Side-chain swaps in a minibinder against purine nucleoside phosphorylase

The target was a bacterial purine nucleoside phosphorylase, or possibly one domain of it. Its site ran along a strand near the C-terminus and took in neighbouring strands, loops and the N-terminal segment. All structures and binding effects described here came from computation, not measurement.

Target sequence: MQKIVLMQQIHGNNVVVVDKKDIGITVPNCDALITNDPDVTLCVRVADCLPIMISDEKGLGIGLIHAGWRGLENGIIEKTINGMKEKLKVKSEELKIKIGPHICAKHYEIKNDVSIKFSKYNNAVIEKERKIFLDLGEVARQQLVRLDVKNENIAIDPTCTFENKKLSSFRRDHTEKRNLYLLKIKHPK

Starting binder, 67 residues: MIFDSGNYLLIMILAAIFEVYKDGDGYRVFLPADDEENKEIAKVLREKFGIEVKFDEEKNAYYFILK

Here is the predicted structure of the unmutated complex.
Amino acid sequence: MQKIVLMQQIHGNNVVVVDKKDIGITVPNCDALITNDPDVTLCVRVADCLPIMISDEKGLGIGLIHAGWRGLENGIIEKTINGMKEKLKVKSEELKIKIGPHICAKHYEIKNDVSIKFSKYNNAVIEKERKIFLDLGEVARQQLVRLDVKNENIAIDPTCTFENKKLSSFRRDHTEKRNLYLLKIKHPK
Amino acid sequence: MIFDSGNYLLIMILAAIFEVYKDGDGYRVFLPADDEENKEIAKVLREKFGIEVKFDEEKNAYYFILK
């Protein structure tokens, strides 16, 4: 019996609250899932984009975000945090965040039309040798801190999907393979 | 990789291979058995996530169904 809920992942900013009735569904037009149901496993697929795993100190719920630059610009993190506060009654300062392996800045070259969207994030846009690079993890960290998530509660995995050949990277290989993250609430015992 | 915190469980499966299942009604997700970590991942999926994990002898890989 499957316990997994999938999301379509269209690089948008929509967040959906799910429970066991959604098991076996791919939620359309969705780039983040939140739940308080311990019977549900959330799933995200990435190959360079940010996988953002959210939990709270009191065990009230979890969230799972797919975020590239489009989702970051369009507020997927803010909508997810606000959804968890409203629907799951969490407090931002009690959230714990893990950002999994993603493309590192030195391999994430962007054009100027993208870079100007992120100029407000200190040190996230990096110019080197007439090229422009974006630090996706740093953008996400600054957005989370602005939403009252404690910086000490944010853990960013330093592993670069481009450099680590065991991980899928779309920028490196144009592959359909994905790194898969499965996240669930532990049953109380 | 397996992360067991106080309040949640997280599994990361590297470079998962997806094969279409039942005419687009989901995927088979393969974890090659030559990666030693995938044996432990399969065990945790069964024991902690309650996910049925099978073994494909031809592919030498564990797999489960995503629908």
């Amino acid at each position: 019996m499957q316990k997994i809920v999938l999301m379509q992942q269209i690089h948008g900013n929509n967040v959906v609250v799910v429970d066991k009735k959604d098991i076996g569904i791919t939620v359309p037009n969705c780039d983040a899932l939140i739940t308080n149901d311990p019977d549900v496993t959330l799933c995200v697929r990435v190959a360079d984009c940010l996988p953002i795993m959210i939990s709270d100190e009191k065990g009230l719920g979890i969230g799972l975000i797919h975020a590239g630059w489009r989702g970051l610009e369009n507020g997927i993190i803010e909508k997810t945090i606000n959804g968890m506060k409203e629907k799951l009654k969490v407090k931002s300062e009690e959230l714990k965040i893990k950002i999994g392996p993603h493309i590192c800045a030195k391999h994430y070259e962007i054009k100027n039309d993208v870079s100007i969207k992120f100029s407000k994030y200190n040190n996230a846009v990096i110019e080197k040798e007439r090229k422009i690079f974006l630090d996706l993890g740093e953008v996400a960290r600054q957005q989370l801190v602005r939403l009252d998530v404690k910086n000490e509660n944010i853990a960013i995995d330093p592993t670069c999907t481009f450099e680590n050949k065991k991980l899928s990277s779309f920028r490196r290989d144009h592959t359909e393979k994905r790194n898969l993250y499965l996240l669930k609430i532990k049953h109380p015992k | 990789m397996i992360f067991d915190s106080g309040n949640y469980l997280l599994i990361m499966i590297l470079a998962a291979i997806f094969e279409v299942y039942k005419d687009g009604d989901g995927y088979r997700v393969f974890l090659p058995a030559d990666d030693e970590e995938n044996k432990e991942i399969a065990k945790v999926l069964r024991e902690k996530f309650g996910i049925e994990v099978k073994f494909d002898e031809e592919k030498n890989a564990y797999y489960f169904i995503l629908k």

In the starting model, the binder's second strand paired with the target's, with backbone hydrogen bonds from binder Leu9, Ile11 and Ile13 to target Lys184, Leu182 and Leu180. Each trial was made on the running best, initially this design.

1. The first trial was L10E + A15I + L66I. Binder Leu10, on the pairing strand, had packed against target Met53, Lys98, Tyr181 and Leu183; loop residue Ala15 had made a backbone hydrogen bond to target Asn179; and Leu66, on the last strand, had covered target Ile4 and Leu6. Together the swaps made for a far worse predicted binder. Glu10 lay against target Lys186 instead, Ile15 met target Lys166 and Leu167, and Ile66 kept the old packing. Putting a charge into a largely hydrophobic patch was a likely cost, though no swap was isolated.

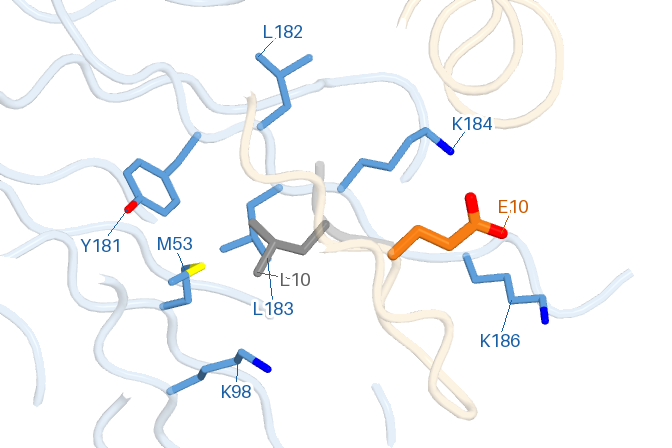
L10E, with the old side chain gray, the new one orange and target residues blue, including Met53, Lys98, Tyr181, Leu183 and Lys186. Here and below, any dashes link polar atoms that lie close in one sampled model; only those that persist from model to model count as bonds in the text.

2. A16Q changed a binder loop residue whose backbone had hydrogen-bonded to that of target Arg178. Swapped into the running best, it impaired predicted binding. The glutamine found no lasting partner, and binder Ala15 also lost its bond to target Asn179. The longer side chain probably disturbed a loop that engaged largely through its backbone.

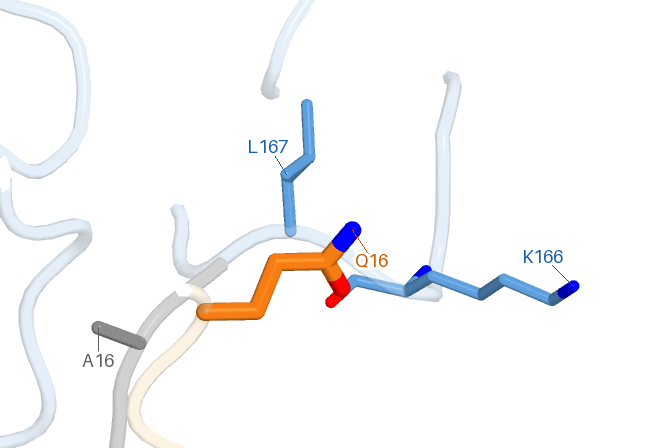
A16Q near target Lys166 and Leu167, with the old binder overlaid on the new pose.

3. I51K replaced a binder loop residue that had rested on target Ile4. For this variant, predicted binding deteriorated sharply. No reliable placement on the target emerged, leaving no new contacts to read. Lysine was presumably a poor substitute at a hydrophobic contact, though it might also have unsettled the binder's own fold.

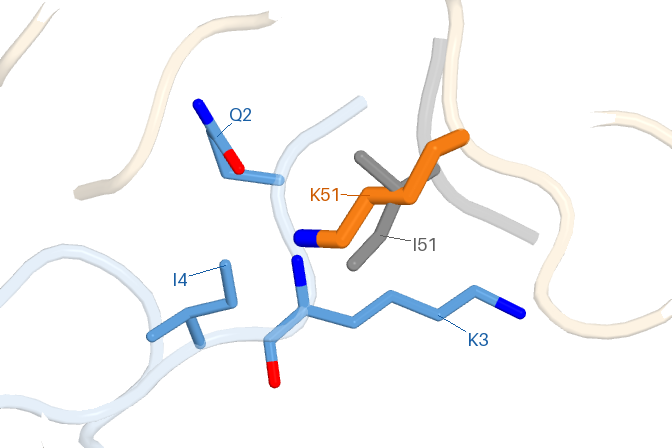
I51K overlaid on the earlier design's pose, beside target Gln2, Lys3 and Ile4.

4. F3M altered the binder's first strand, where the phenylalanine had leaned on target Lys98. The swap made for a worse binder in the prediction. Methionine touched the same lysine, so the contacts alone did not explain the loss. A flat, rigid ring may have covered the lysine's aliphatic stem better than a flexible chain did.

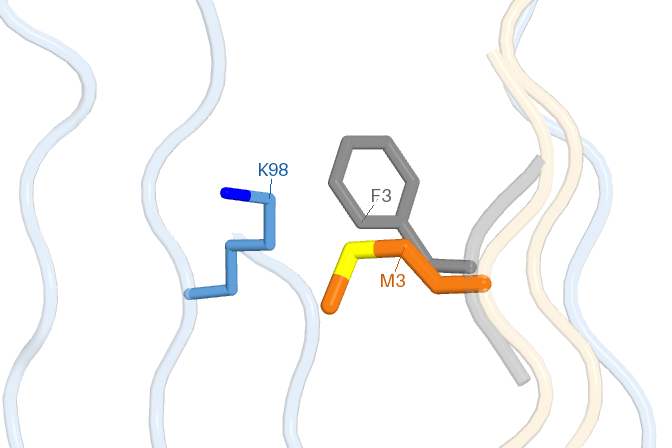
F3M beside target Lys98.

5. N7G lay in the binder loop before the pairing strand. The asparagine had hydrogen-bonded to the backbone of target Asp56 and Glu57, touched target Gly59 and paired its own backbone with that of target Lys186. The change weakened modelled binding. Glycine kept only the backbone pairing, and binder Ser5 lost its bond to target Lys186. The amide side chain had probably fastened this loop to the target.

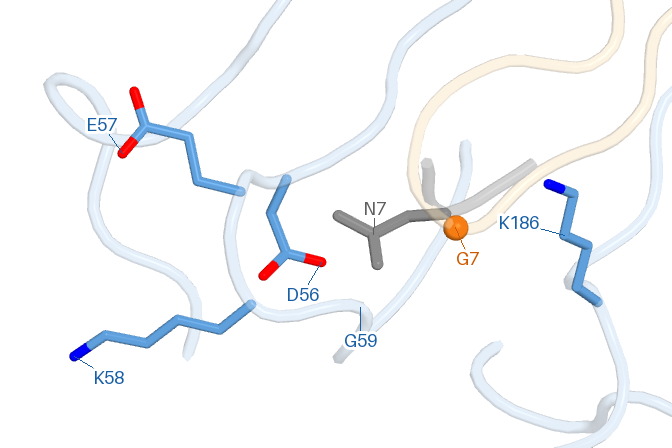
N7G with target Asp56, Glu57, Gly59 and Lys186.

6. G6R replaced the adjacent binder glycine, which had only grazed target Lys186. Predicted binding deteriorated greatly, and the complex could not be modelled with confidence. So slight a contact could hardly account for that. Glycine can adopt backbone angles that other residues resist, and the loop may have depended on them.

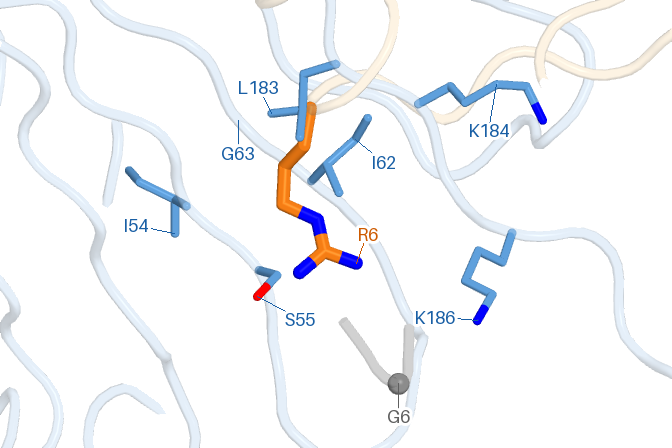
G6R overlaid on the earlier design's pose, near target Ser55, Ile62, Leu183, Lys184 and Lys186.

7. S5Y, in the same binder loop, replaced a serine whose backbone had bonded to target Lys186. It made for a poorer predicted binder. The tyrosine reached target Lys98, the bond to target Lys186 passed to binder Gly6, and binder Leu9 stopped packing against target Lys184. Accommodating the ring apparently rearranged the loop at a cost the new contact did not repay.

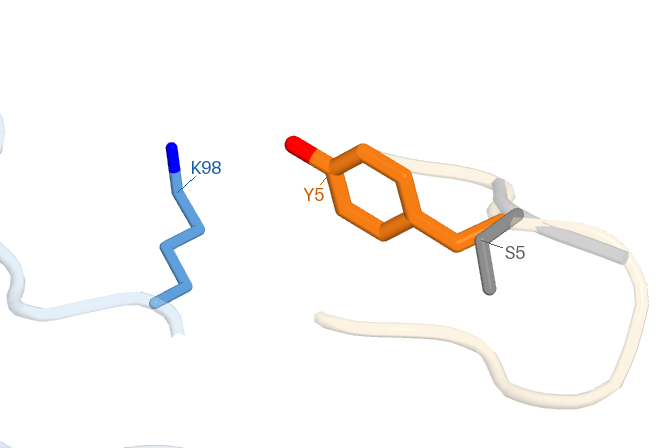
S5Y beside target Lys98.

8. Next came I11V + M12L + A15V. On the binder's pairing strand, Ile11 had bonded to the backbone of target Leu182 and Met12 had lain against target Pro101 and Tyr181; beyond it, Ala15 had bonded to target Asn179. The combination impaired computed binding. Binder Val11 and Leu12 merely brushed the target, Val15 met target Lys166, and binder Ala16 lost its bond to target Arg178. This end of the pairing seemed to loosen, though no one swap could be blamed.

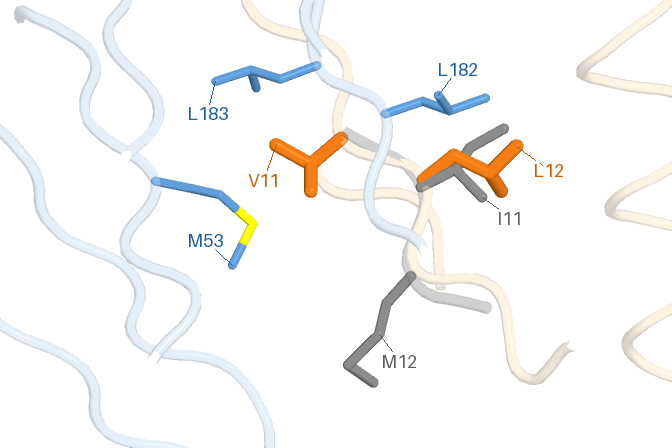
M12L and I11V near target Met53, Leu182 and Leu183, with the old binder overlaid on the new pose.

9. L66R replaced the leucine on the binder's last strand that had covered target Ile4 and Leu6. Binding was predicted to deteriorate. The arginine left both for target Gly24, touching it and bonding to its backbone. That bond and new packing elsewhere, including binder Tyr27 on target Leu6, apparently did not make up for the leucine's hydrophobic contact.

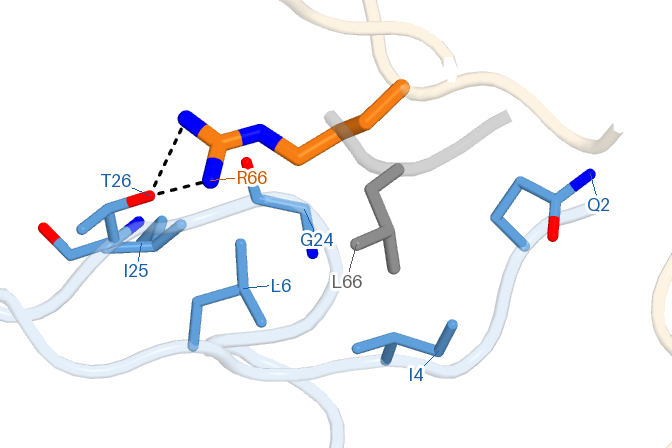
L66R with target Ile4, Leu6, Gly24 and Ile25.

10. L10I exchanged the pairing-strand leucine, seated among target Met53, Lys98, Tyr181 and Leu183, for its isomer. This made for a far worse binder in the model. Isoleucine lost target Tyr181 while keeping the others, and binder Ser5 lost its bond to target Lys186, although binder Leu66 gained target Cys43. Hydrophobicity alone seemed insufficient here: branching next to the backbone probably gave the side chain a shape that fitted poorly.

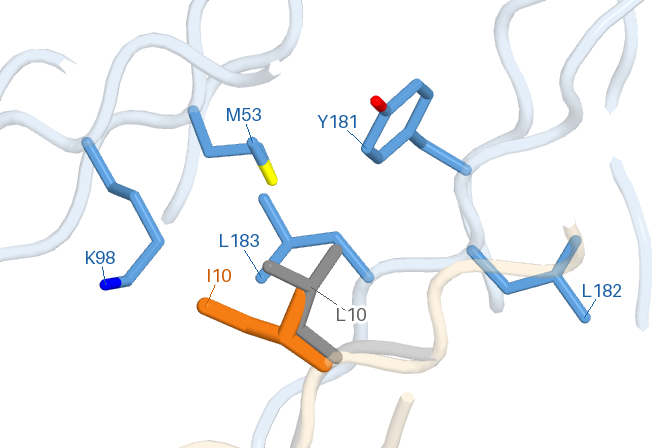
L10I among target Met53, Lys98, Tyr181 and Leu183.

11. A15L + K48D + L66P spanned a binder loop, helix and strand. Ala15 had bonded to target Asn179, Lys48 had scarcely reached target Lys184, and Leu66 had sat on target Ile4 and Leu6. Swapped in together, they severely impaired predicted binding. The binder shifted: Leu15 met target Tyr181, Asp48 stayed marginal and Pro66 kept the old packing. Binder Asp4 lost its salt bridge to target Lys186, and binder Ser5 and Asn7 lost hydrogen bonds. Proline in a strand or bulk in the loop could have caused the shift.

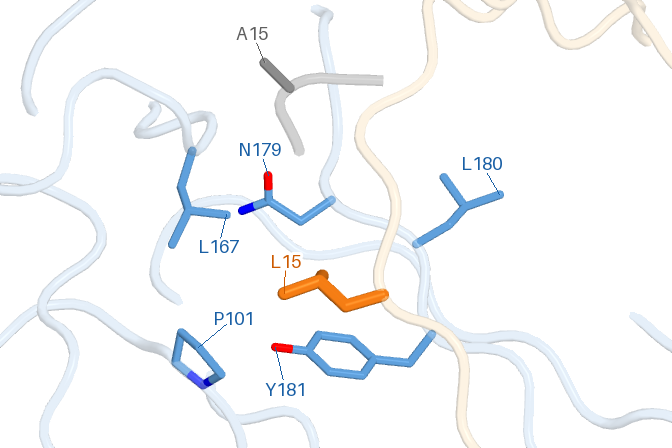
A15L near target Pro101, Leu167, Asn179 and Tyr181, with the old binder overlaid on the new pose.

12. L14M + V20M + P32N followed. Binder Leu14, just past the pairing strand, had touched target Leu167, while Val20 and Pro32, on the binder's third and fourth strands, had made no persistent target contact. Predicted binding improved, and this variant became the running best. Met14 lay against both target Lys166 and Leu167, and the other new residues stayed off the interface. Binder Ile51 gained target Lys3, while binder Ile65 lost its bond to target Gln2. Methionine's longer reach may have helped, but so might changes within the binder from the other swaps.

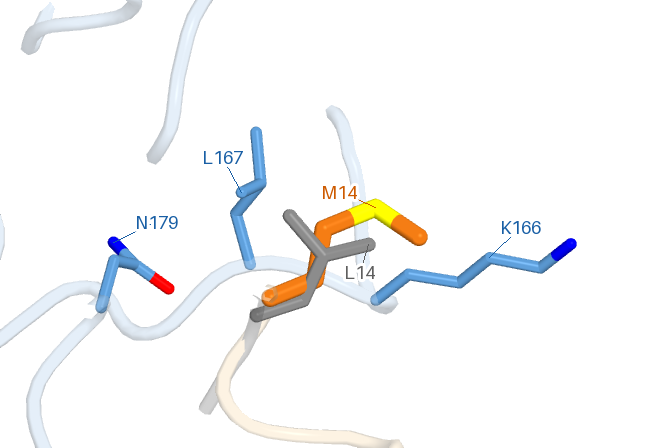
L14M with target Lys166, Leu167 and Asn179.

13. S5E, made on the new running best, again replaced the binder loop serine bonded through its backbone to target Lys186. It made for a worse predicted binder. Despite its complementary charge, the glutamate hardly met that lysine, and the backbone bond moved to binder Gly6. Tyrosine had caused the same slip, suggesting that the small serine suited this loop's geometry.

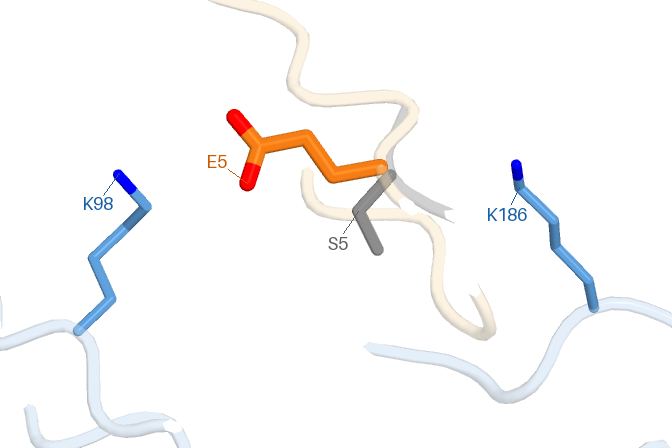
S5E with target Lys98 and Lys186.

14. N7V + I13E + I65A came next. Binder Asn7 had tied its loop to target Asp56, Glu57 and Lys186; Ile13 had paired with and packed against target Leu180; and Ile65, on the last strand, had skimmed target Gln2 and Ile4. The swaps greatly impaired modelled binding. Val7 met target Ser55 and Lys184, Glu13 only brushed target Leu167, and Ala65 touched target Gln2. The binder shifted, its Tyr8 replacing Leu9 as backbone partner of target Lys184. Losing anchors at both ends probably let the strand slip out of register, though the swaps' effects could not be separated.

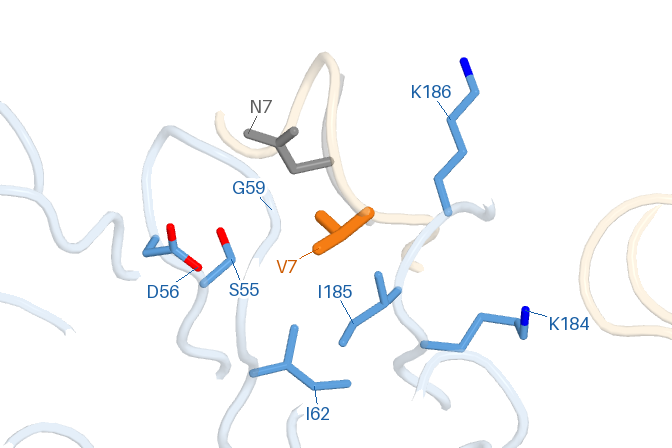
N7V with target Ser55, Asp56, Gly59, Lys184 and Lys186.

15. In A15S + F49S + G50W, binder Ala15 had touched target Ser168 and bonded to target Asn179; helix residue Phe49 had packed against target Thr41, Leu182 and Lys184; and loop residue Gly50 had grazed target Met1 and Lys3. Predicted binding deteriorated steeply. Ser15 added hydrogen bonds to target Ser168 and Trp50 lay on target Lys3 and Lys184, but Ser49 kept none of the ring's contacts, and binder Ile51 lost target Lys3. Removing the phenylalanine plausibly outweighed the gains, although it was never tested alone.

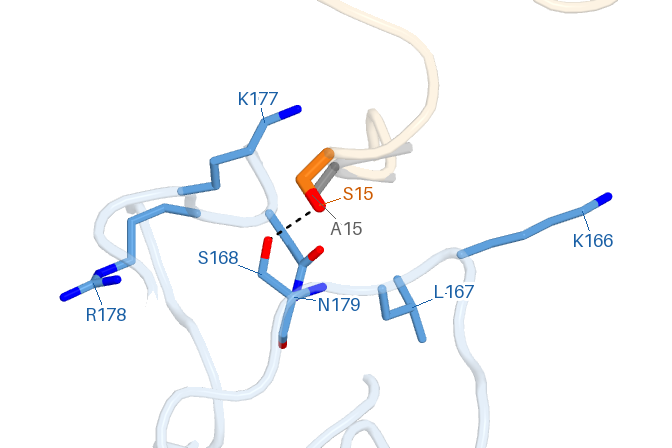
A15S with target Lys166, Leu167, Ser168 and Asn179.

16. G6A added a methyl group to the binder loop glycine that had lightly touched target Lys186. It made for a worse binder in the calculation. The alanine's contact was just as slight, but binder Asn7 lost its bond to target Asp56 and binder Ile51 left target Lys3. Taken with the arginine result, this suggested that the loop needed glycine's flexibility or small size.

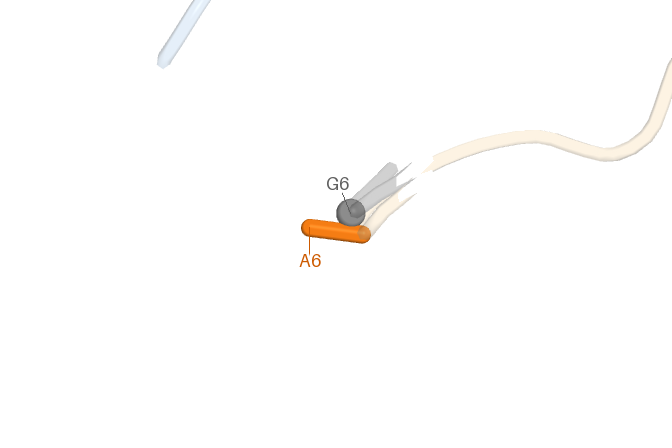
G6A, with no target residue close enough to be drawn.

17. I17N changed a binder loop residue that had no stable contact with the target. Swapped into the running best, it boosted predicted binding and was kept. The asparagine had no steady partner either, so the contacts did not explain the gain. A polar residue may have better suited the loop's shape or its exposure to water.

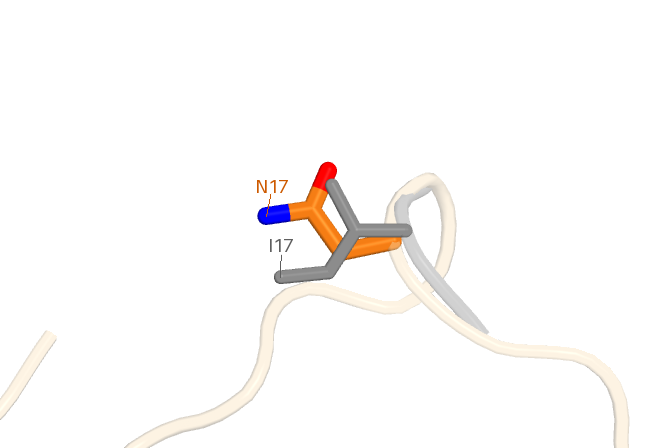
I17N, with no target residue close enough to be drawn.

The best design overall carried L14M + V20M + P32N + I17N. It was predicted to bind far better than the start, with a confidently modelled interface.

Final binder: MIFDSGNYLLIMIMAANFEMYKDGDGYRVFLNADDEENKEIAKVLREKFGIEVKFDEEKNAYYFILK

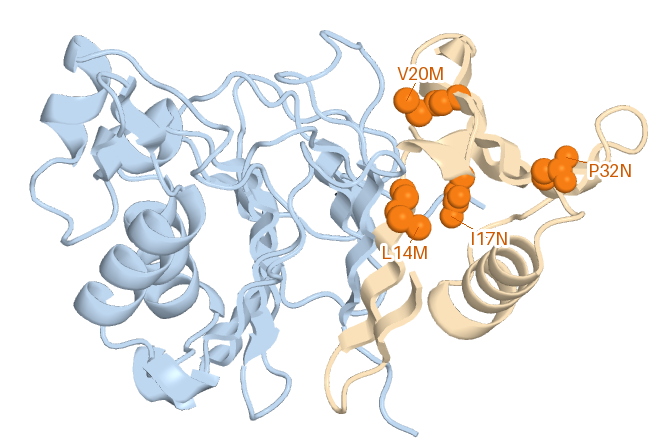
The whole final complex, with the target pale blue, the binder pale orange and the side chains that differ from the start as orange spheres.

The predictions favored a binder strand held in register, with binder Leu9, Ile11 and Ile13 paired to target Lys184, Leu182 and Leu180. On that strand they preferred leucine at position 10, against target Met53, Lys98, Tyr181 and Leu183, and the best design retained Met12 on target Pro101 and Tyr181. Ahead of the strand, the favored binder had aromatic Phe3 on target Lys98, acidic Asp4 at target Lys186, small Ser5 and Gly6, and the Asn7 amide bonded to the backbone of target Asp56 and Glu57.

Beyond the strand, the favored binder loop had Met14 on target Lys166 and Leu167, small Ala15 and Ala16 making backbone bonds, and polar Asn17 off the interface; the methionine was tested only alongside V20M + P32N. Hydrophobic side chains completed the site, with binder Phe49 on target Thr41, Leu182 and Lys184, and binder Ile51 and Leu66 on the target's N-terminal segment. The predictions argued against charges at these hydrophobic positions, isoleucine at binder position 10, removal of the binder's Asn7 side chain, and larger residues at binder positions 5, 6 and 16.